User: The site I'm asking about, on nitrate reductase from Tardiphaga robiniae, poses an awkward chemical problem. Positively charged arginines sit close to acidic residues, with a greasy helix face alongside, so a binder has to match opposite charges and cover oily surface at once. The partner is an antibody Fv, and residues are numbered sequentially along each chain.
Target sequence: MKPNLFLSPRRTKSGYREAVAWIKAETRSALRLDDDTTVSVSELSCSDPGCPDVETVIAVFRPDRKPQISRVHKTITEVTSTDLSNAIDALRFPAPD
Starting heavy and light chains: VH: DVQLQESGPSLVKPSQTLSLTCSVTGDSVTSGAWSWIRKFPGNRLEYMGYVSYSGNTYYNPSLKSRISITRDTSKNQYYLDLNSVTTEDTATYYCANDRGVYWGQGTLVTVSA VL: DIVLTQSPATLSVTPGNSVSLSCRASQSIVFSLHWYQQKSHESPRLLIKYASKRQSGIPSRFSGSGSGTDFTLSINSVETEDFGMYFCQQMRGRISTFGGGTKLEIK

Here is the predicted structure of the unmutated complex.
Amino acid sequence: MKPNLFLSPRRTKSGYREAVAWIKAETRSALRLDDDTTVSVSELSCSDPGCPDVETVIAVFRPDRKPQISRVHKTITEVTSTDLSNAIDALRFPAPD
Amino acid sequence: DVQLQESGPSLVKPSQTLSLTCSVTGDSVTSGAWSWIRKFPGNRLEYMGYVSYSGNTYYNPSLKSRISITRDTSKNQYYLDLNSVTTEDTATYYCANDRGVYWGQGTLVTVSA
Amino acid sequence: DIVLTQSPATLSVTPGNSVSLSCRASQSIVFSLHWYQQKSHESPRLLIKYASKRQSGIPSRFSGSGSGTDFTLSINSVETEDFGMYFCQQMRGRISTFGGGTKLEIK
């Protein structure tokens, strides 16, 4: 079996919404985030060496903590389970300010 | 290096409260989420609940509010209280970080008259 | 609420042969599926996270695959130290659940 993105999704605009929802849900569950925590998933311009024109940014906003950000050098629909696992591992719970 | 260690009684009588402590070293109990998991005779694992980094608690519905998880950030410990135990609560109890990387050694608690 | 069904319940294997263990979820968990090994008198040891990502320090003969509802743990060329219990765990729900386990024993 060749693991691939999401139950072999067609890479369409509708696949974009499903991928966003998936990344948010997995991030929330893996970090055991409380209900008042916001998770944002977006595509931003990327000029880093070896990065595509657009990258995925995952941001976690806790009410009394510094925001945490992690990046994947892929578009949202191209994010794999390995990519997301690495991105989640890079997100850390900081001590309260 | 993160280490977890369970402590508490190994024998509890029916109808009493089972109380366990997890001592955490090498990390802060406020830096992540911390879980209690038990293994019944016959190798069935049950996730009991967790305390979040902010101190909120989330419990397995099967435990019907018999469960309480608390923490003491000054001692870097978190606790399990399971009320009104029966012989069906006999199990090995584990504390673990929520990502499943660090587990205590487990403590067998027998509920018997 | 999310039920994980592991099969087979017991798997006997001669060292050097390869095996596959199955875990099936009652509803899609996408890839929020983790695999553990537990030997007698030991705590569970995380092998694979997110269906396919090997935890640091785990030998490359262990691999995971699948998504949605069907997941497989593969052990290539089983070694004598590999026998014991294997559990899958879903982390999609707020409260996690475990599969019933597969016992891997040496033939």
What holds the starting design in place?

Model: Everything here, poses and binding outcomes alike, is estimated by computation; none of it has been measured. In the starting model, heavy S52, S54 and Y58 hydrogen-bond to the target's D34, while heavy A33, Y50 and D98 lie against the target's R32. On the light chain, F31 covers the target's W22, S81 and L84, K49 pairs with D89, and R92 pairs with E26. This is the first baseline.

User: Take heavy A33V/D98Y, in CDR-H1 and CDR-H3. Both residues start out against the target's R32. What happens?

Model: The predicted effect is strongly negative, so the baseline stays as it is. The mutant has no pose reliable enough to read, so its new contacts are unknown. One plausible factor is that D98Y removes a negative charge beside a positive arginine, but A33V changes at the same time and could share the blame.

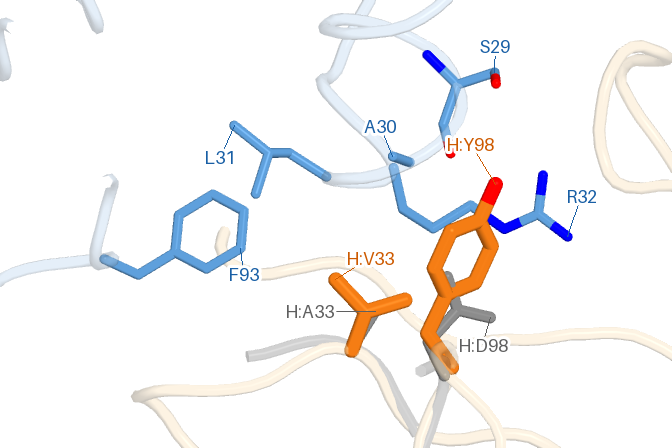
Heavy A33V and D98Y, old side chains in gray and new ones in orange, with target residues S29, A30, L31, R32 and F93 in blue and the mutant laid onto the starting pose. Only one of the repeated predictions is pictured each time, with dashes for its possible hydrogen bonds; some don't hold up in repeat predictions, and the text doesn't count them.

User: Now heavy T57A in CDR-H2 with light Q55F in CDR-L2. Neither original residue has a steady contact with the target. Does the pair matter?

Model: Yes, this mutant is a better predicted binder, and both mutations enter the baseline. Yet neither new residue gains a steady contact either. The gains appear elsewhere: heavy Y53 now hydrogen-bonds to the backbone of the target's D34, and heavy R99 to the backbones of D89 and L91. The contacts don't show how the mutations bring this about.

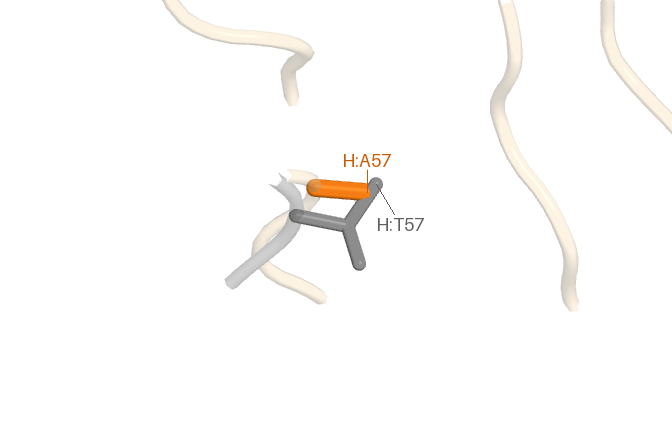
Heavy T57A, with no target residue close enough to be drawn.

User: What about heavy Y53M with light Y50I/R92L? That alters CDR-H2, CDR-L2 and CDR-L3 together.

Model: It scores below the baseline in the predictions, and nothing is carried forward. Heavy Y53 lies against the target's L33, D34, R62 and F93 and hydrogen-bonds to D34 and T37; M53 only grazes R62. Light I50 finds new neighbours in W22, E26 and S81, but light L92 loses the salt bridge to the target's E26. Methionine and leucine probably can't replace those polar and charged contacts, though the three effects can't be separated.

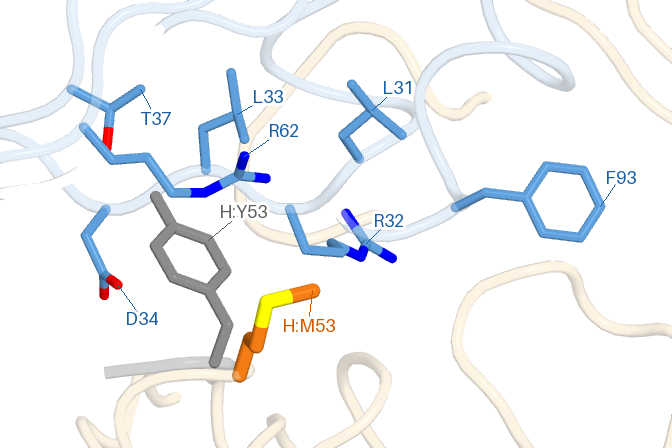
Heavy Y53M near target residues L31, R32, L33, D34, T37, R62 and F93.

User: Next, heavy R99T in CDR-H3 with light G93S in CDR-L3. Heavy R99 bonds to the backbones of the target's D89 and L91, and light G93 makes a backbone hydrogen bond to R32.

Model: Predicted affinity increases, and both mutations join the baseline. The old bonds go: heavy T99 instead rests against the target's R92 and F93, and light S93 just brushes R32. The pose shifts, and heavy D98 gains a salt bridge with the target's R92. Removing a positive charge close to that arginine may help, but the pair isn't separated, so G93S may contribute too.

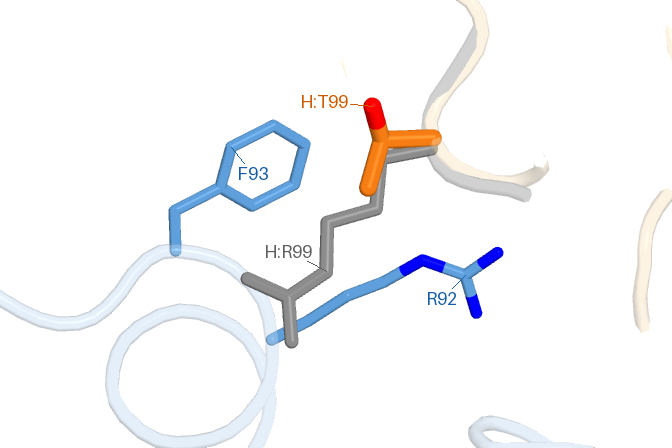
Heavy R99T beside target residues R92 and F93, with the old binder laid onto the new pose.

User: Then light F31Q/Y50H, in CDR-L1 and CDR-L2. In the current baseline, F31 covers the target's L84, S85 and I88, and Y50 lies against I88, D89 and R92.

Model: This one is predicted to diminish binding greatly, so the baseline holds. Light Q31 trades its greasy contacts for a hydrogen bond to the target's S81, while light H50 bonds to S81 and S85. The pose moves, and heavy D98 loses its salt bridge to R32. Glutamine is a polar stand-in for an oily aromatic ring, which is a likely cost, though Y50H may add its own.

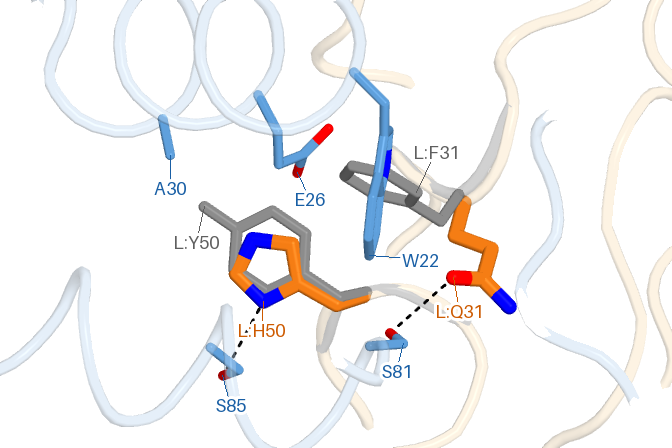
Light F31Q and Y50H near target residues W22, E26, A30, S81 and S85, with the old binder laid onto the new pose.

User: How about heavy T30M/S31R in CDR-H1 with light R92K in CDR-L3? Heavy T30 makes a backbone hydrogen bond to the target's R65, heavy S31 grazes that same arginine, and light R92 pairs with E26.

Model: It's a poorer predicted binder, and none of the three is kept. Heavy M30 loses its backbone bond, heavy R31 lands against the target's F93, and in this shifted pose light K92 no longer pairs with E26. Heavy S31R also adds positive charge to a site already rich in arginine, which may hurt. Which change matters most stays open.

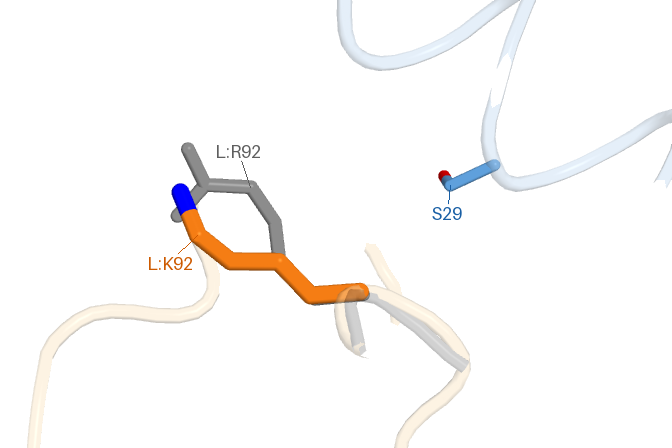
Light R92K near target residue S29, with the old binder laid onto the new pose.

User: Light F31N/R94K returns to F31 and adds a CDR-L3 change. Light R94 bonds to the target's R32 and L33. Does this pair fare well?

Model: No, the mutant scores far below the baseline in the predictions, which therefore stands. Light N31 keeps only a hydrogen bond to the target's S85, giving up L84 and I88. Light K94 retains its backbone bond to R32 but loses its side-chain bonds to the backbones of R32 and L33. As with glutamine, a small polar side chain seems a poor cover for oily surface, though R94K may also cost something.

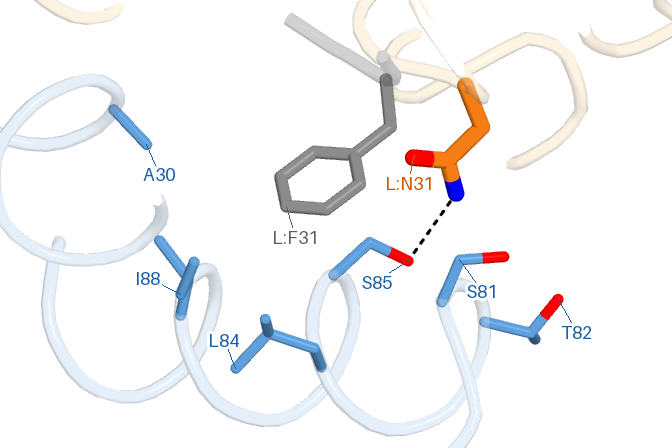
Light F31N near target residues A30, S81, T82, L84, S85 and I88.

User: Consider heavy D98R with light K53R in CDR-L2. Heavy D98 forms salt bridges with the target's R32 and R92, and light K53 reaches N86 and D89.

Model: Predicted affinity decreases sharply, and the baseline is unchanged. No trustworthy pose comes out, so the new contacts can't be described. Heavy D98R puts a positive charge where two target arginines were being neutralized, and repulsion is a reasonable inference. Light K53R keeps its charge, but its share can't be ruled out.

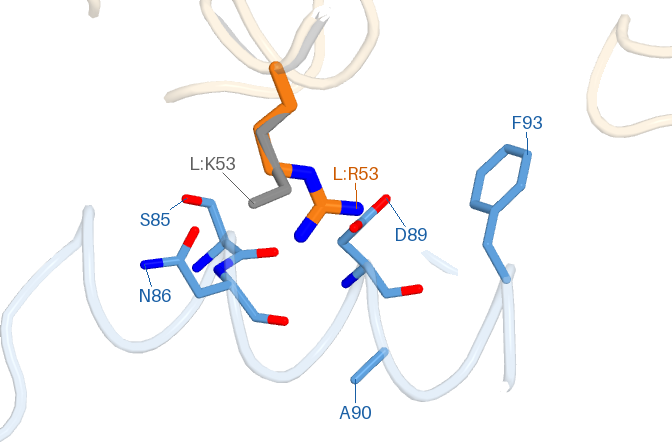
Light K53R near target residues S85, N86, D89, A90 and F93, with the mutant laid onto the earlier pose.

User: Heavy Y50L with light F31I puts aliphatic side chains in place of two aromatic ones. Heavy Y50 lies against the target's R32. Is greasiness enough?

Model: Apparently not: the predicted effect is strongly negative, and neither mutation is adopted. Heavy L50 hardly reaches the target's R32, and light I31 meets S81 rather than L84, S85 and I88. Since isoleucine is oily too, the flat aromatic ring itself may matter at light 31, but Y50L is a second suspect.

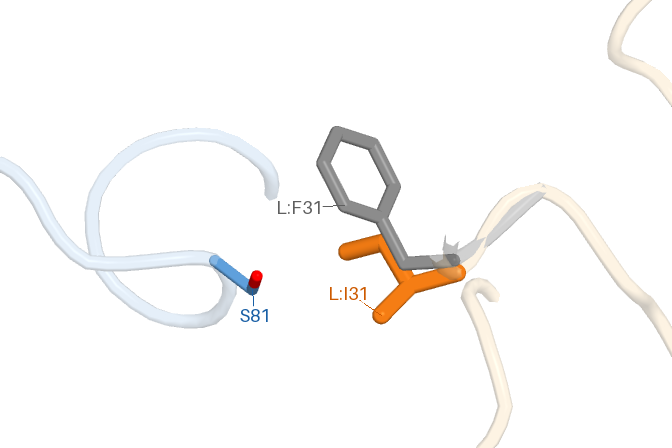
Light F31I beside target residue S81, with the old binder laid onto the new pose.

User: Heavy Y50F keeps the ring and drops only the hydroxyl. It comes with light V30Y in CDR-L1, where V30 just skims the target's E26 and S81.

Model: This mutant is a much poorer predicted binder, and the baseline remains. Heavy F50 still rests against the target's R32, and light Y30 gains contact with W22. However, the pose shifts, and heavy D98 loses its salt bridge to R32 and its backbone bond to R92. The contacts at the two mutated positions don't explain so large a drop.

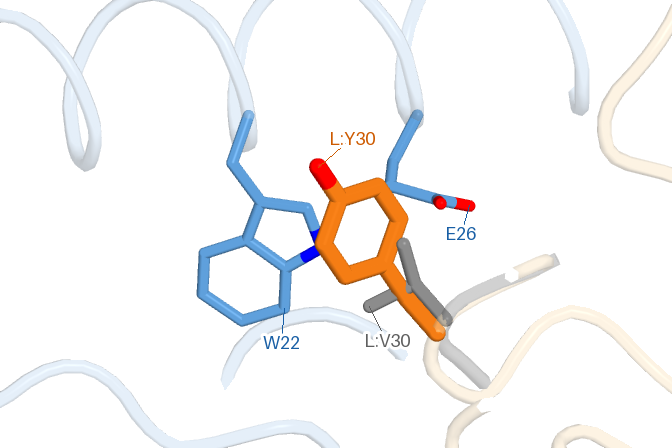
Light V30Y near target residues W22 and E26, with the old binder laid onto the new pose.

User: Try heavy S52L/S54N in CDR-H2 with light M91P in CDR-L3. Both serines hydrogen-bond to the target's D34, and light M91 sits against R32.

Model: The trio is predicted to diminish binding by a wide margin, so it's set aside. Heavy N54 keeps its bond to the target's D34, but L52 merely lies against D34 and R32. Light P91 makes a backbone bond to S29 instead of touching R32. Leucine can't hydrogen-bond through its side chain to the acidic D34, a probable loss, though M91P may matter as well.

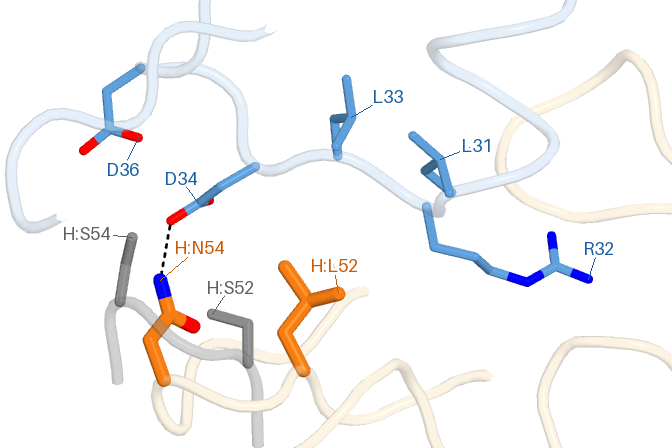
Heavy S52L and S54N near target residues L31, R32, L33, D34 and D36.

User: Heavy A33G with light M91E/R92K brings K92 back in new company. Heavy A33 has no steady contact in this baseline. What do the predictions say?

Model: The mutant is predicted to boost binding, and all three mutations are carried forward. Light E91 forms salt bridges with the target's R32 and R92, and light K92 here keeps both its pairing with E26 and its backbone bond to S29. Heavy D98 gives up its salt bridges but retains backbone bonds to both arginines. A negative charge between two arginines is a sensible reason for the gain, though the trio isn't separated.

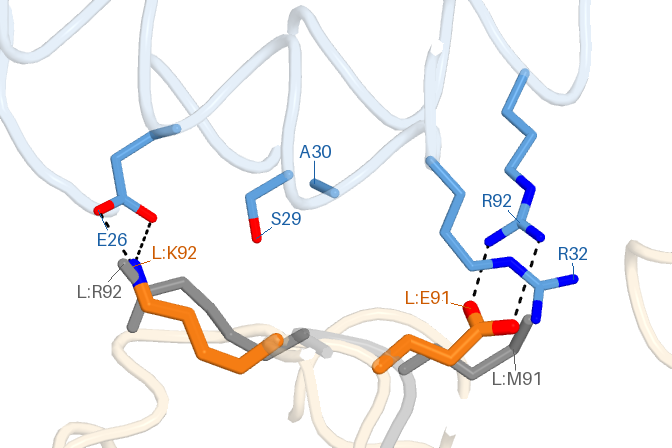
Light M91E and R92K near target residues E26, S29, A30, R32 and R92.

User: With that as the baseline, take heavy T99Q with light F31A/S93Q. Heavy T99 touches the target's R92 and F93, and light S93 grazes R32.

Model: It scores far below the baseline in the predictions, and nothing changes hands. There is no dependable pose, so the contacts can't say why. Alanine at light 31 offers much less oily surface than phenylalanine, a likely handicap, but either glutamine could also be responsible.

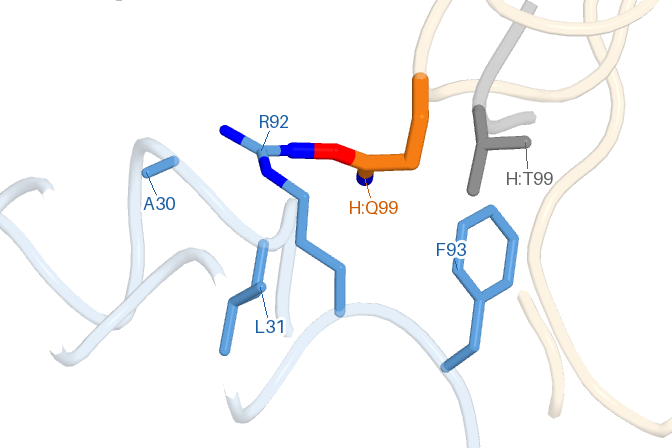
Heavy T99Q near target residues A30, L31, R92 and F93.

User: Light I29V/S93G is a gentler pair. I29, in CDR-L1, has no steady contact, and the second mutation restores the original glycine.

Model: The predicted effect is essentially neutral, so the baseline keeps I29 and S93. Light V29 still has no steady contact, and G93 skims the target's R32 much as serine does. Light R94 gains a salt bridge with D35, but this brings no clear predicted benefit.

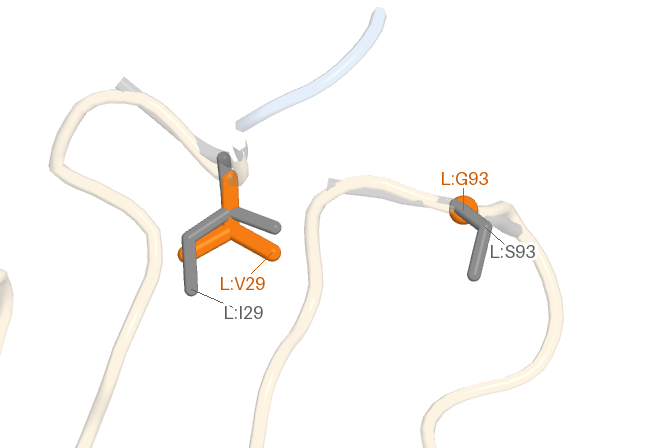
Light S93G and I29V, with no target residue close enough to be drawn.

User: And heavy T99D with light H34E in CDR-L1? Both add negative charge near the target's R92, which T99 touches and H34 just brushes.

Model: The mutant is a far poorer predicted binder, and the baseline is retained. Without a pose to trust, the contacts leave this unexplained. Opposite charge near an arginine evidently isn't sufficient by itself, and the two mutations can't be told apart.

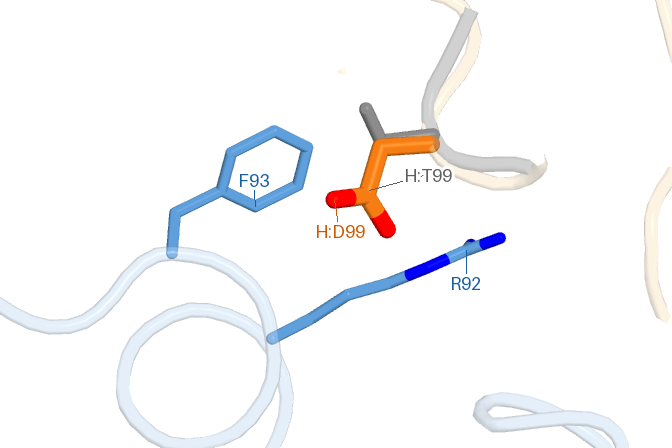
Heavy T99D near target residues R92 and F93, with the mutant laid onto the earlier pose.

User: Which design ends up on top?

Model: The best is the mutant that added heavy A33G and light M91E/R92K to heavy T57A/R99T and light Q55F/G93S. It is a far better predicted binder than the starting design.
Final heavy and light chains: VH: DVQLQESGPSLVKPSQTLSLTCSVTGDSVTSGGWSWIRKFPGNRLEYMGYVSYSGNAYYNPSLKSRISITRDTSKNQYYLDLNSVTTEDTATYYCANDTGVYWGQGTLVTVSA VL: DIVLTQSPATLSVTPGNSVSLSCRASQSIVFSLHWYQQKSHESPRLLIKYASKRFSGIPSRFSGSGSGTDFTLSINSVETEDFGMYFCQQEKSRISTFGGGTKLEIK

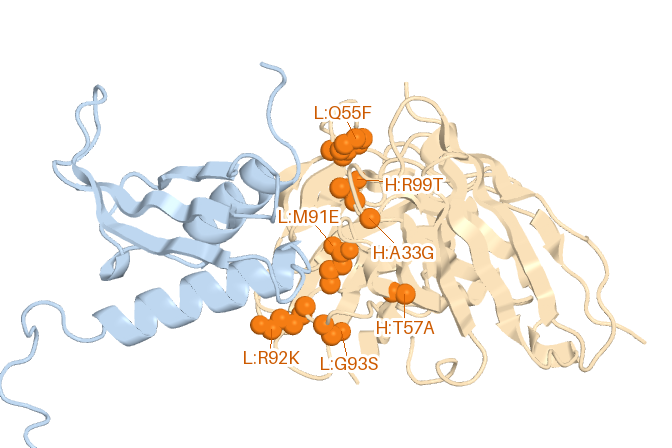
The whole final complex, target in pale blue and binder in pale orange, with side chains that differ from the start as orange spheres.

User: So what does this target want from a binder?

Model: The predictions most consistently favor phenylalanine at light 31, against the target's L84, S85 and I88. Glutamine, asparagine, isoleucine and alanine all appear in much poorer mutants, though always with company.

Around the target's R32 and R92, they favor well-placed negative charge: heavy D98 and light E91. Tyrosine and arginine at heavy 98 both accompany large predicted losses, so extra positive charge there is best avoided. Nearby, heavy 99 seems to suit small, uncharged threonine, while glutamine and aspartate both come with steep drops. Heavy Y50 also looks worth keeping, since leucine and phenylalanine fare badly in their pairs.

The target's D34 calls for hydrogen-bonding side chains, supplied by heavy S52, S54, N56 and Y58; leucine at 52 belongs to a losing trio. For the target's acidic E26, a basic residue at light 92 fits. Leucine loses that salt bridge, while lysine keeps it in one pose and not in another. Light K49 and K53 likewise lie near the target's D89. Light 93 tolerates glycine or serine about equally in the final setting. Most mutations were tested in groups, so these are leanings of the model, not proven rules.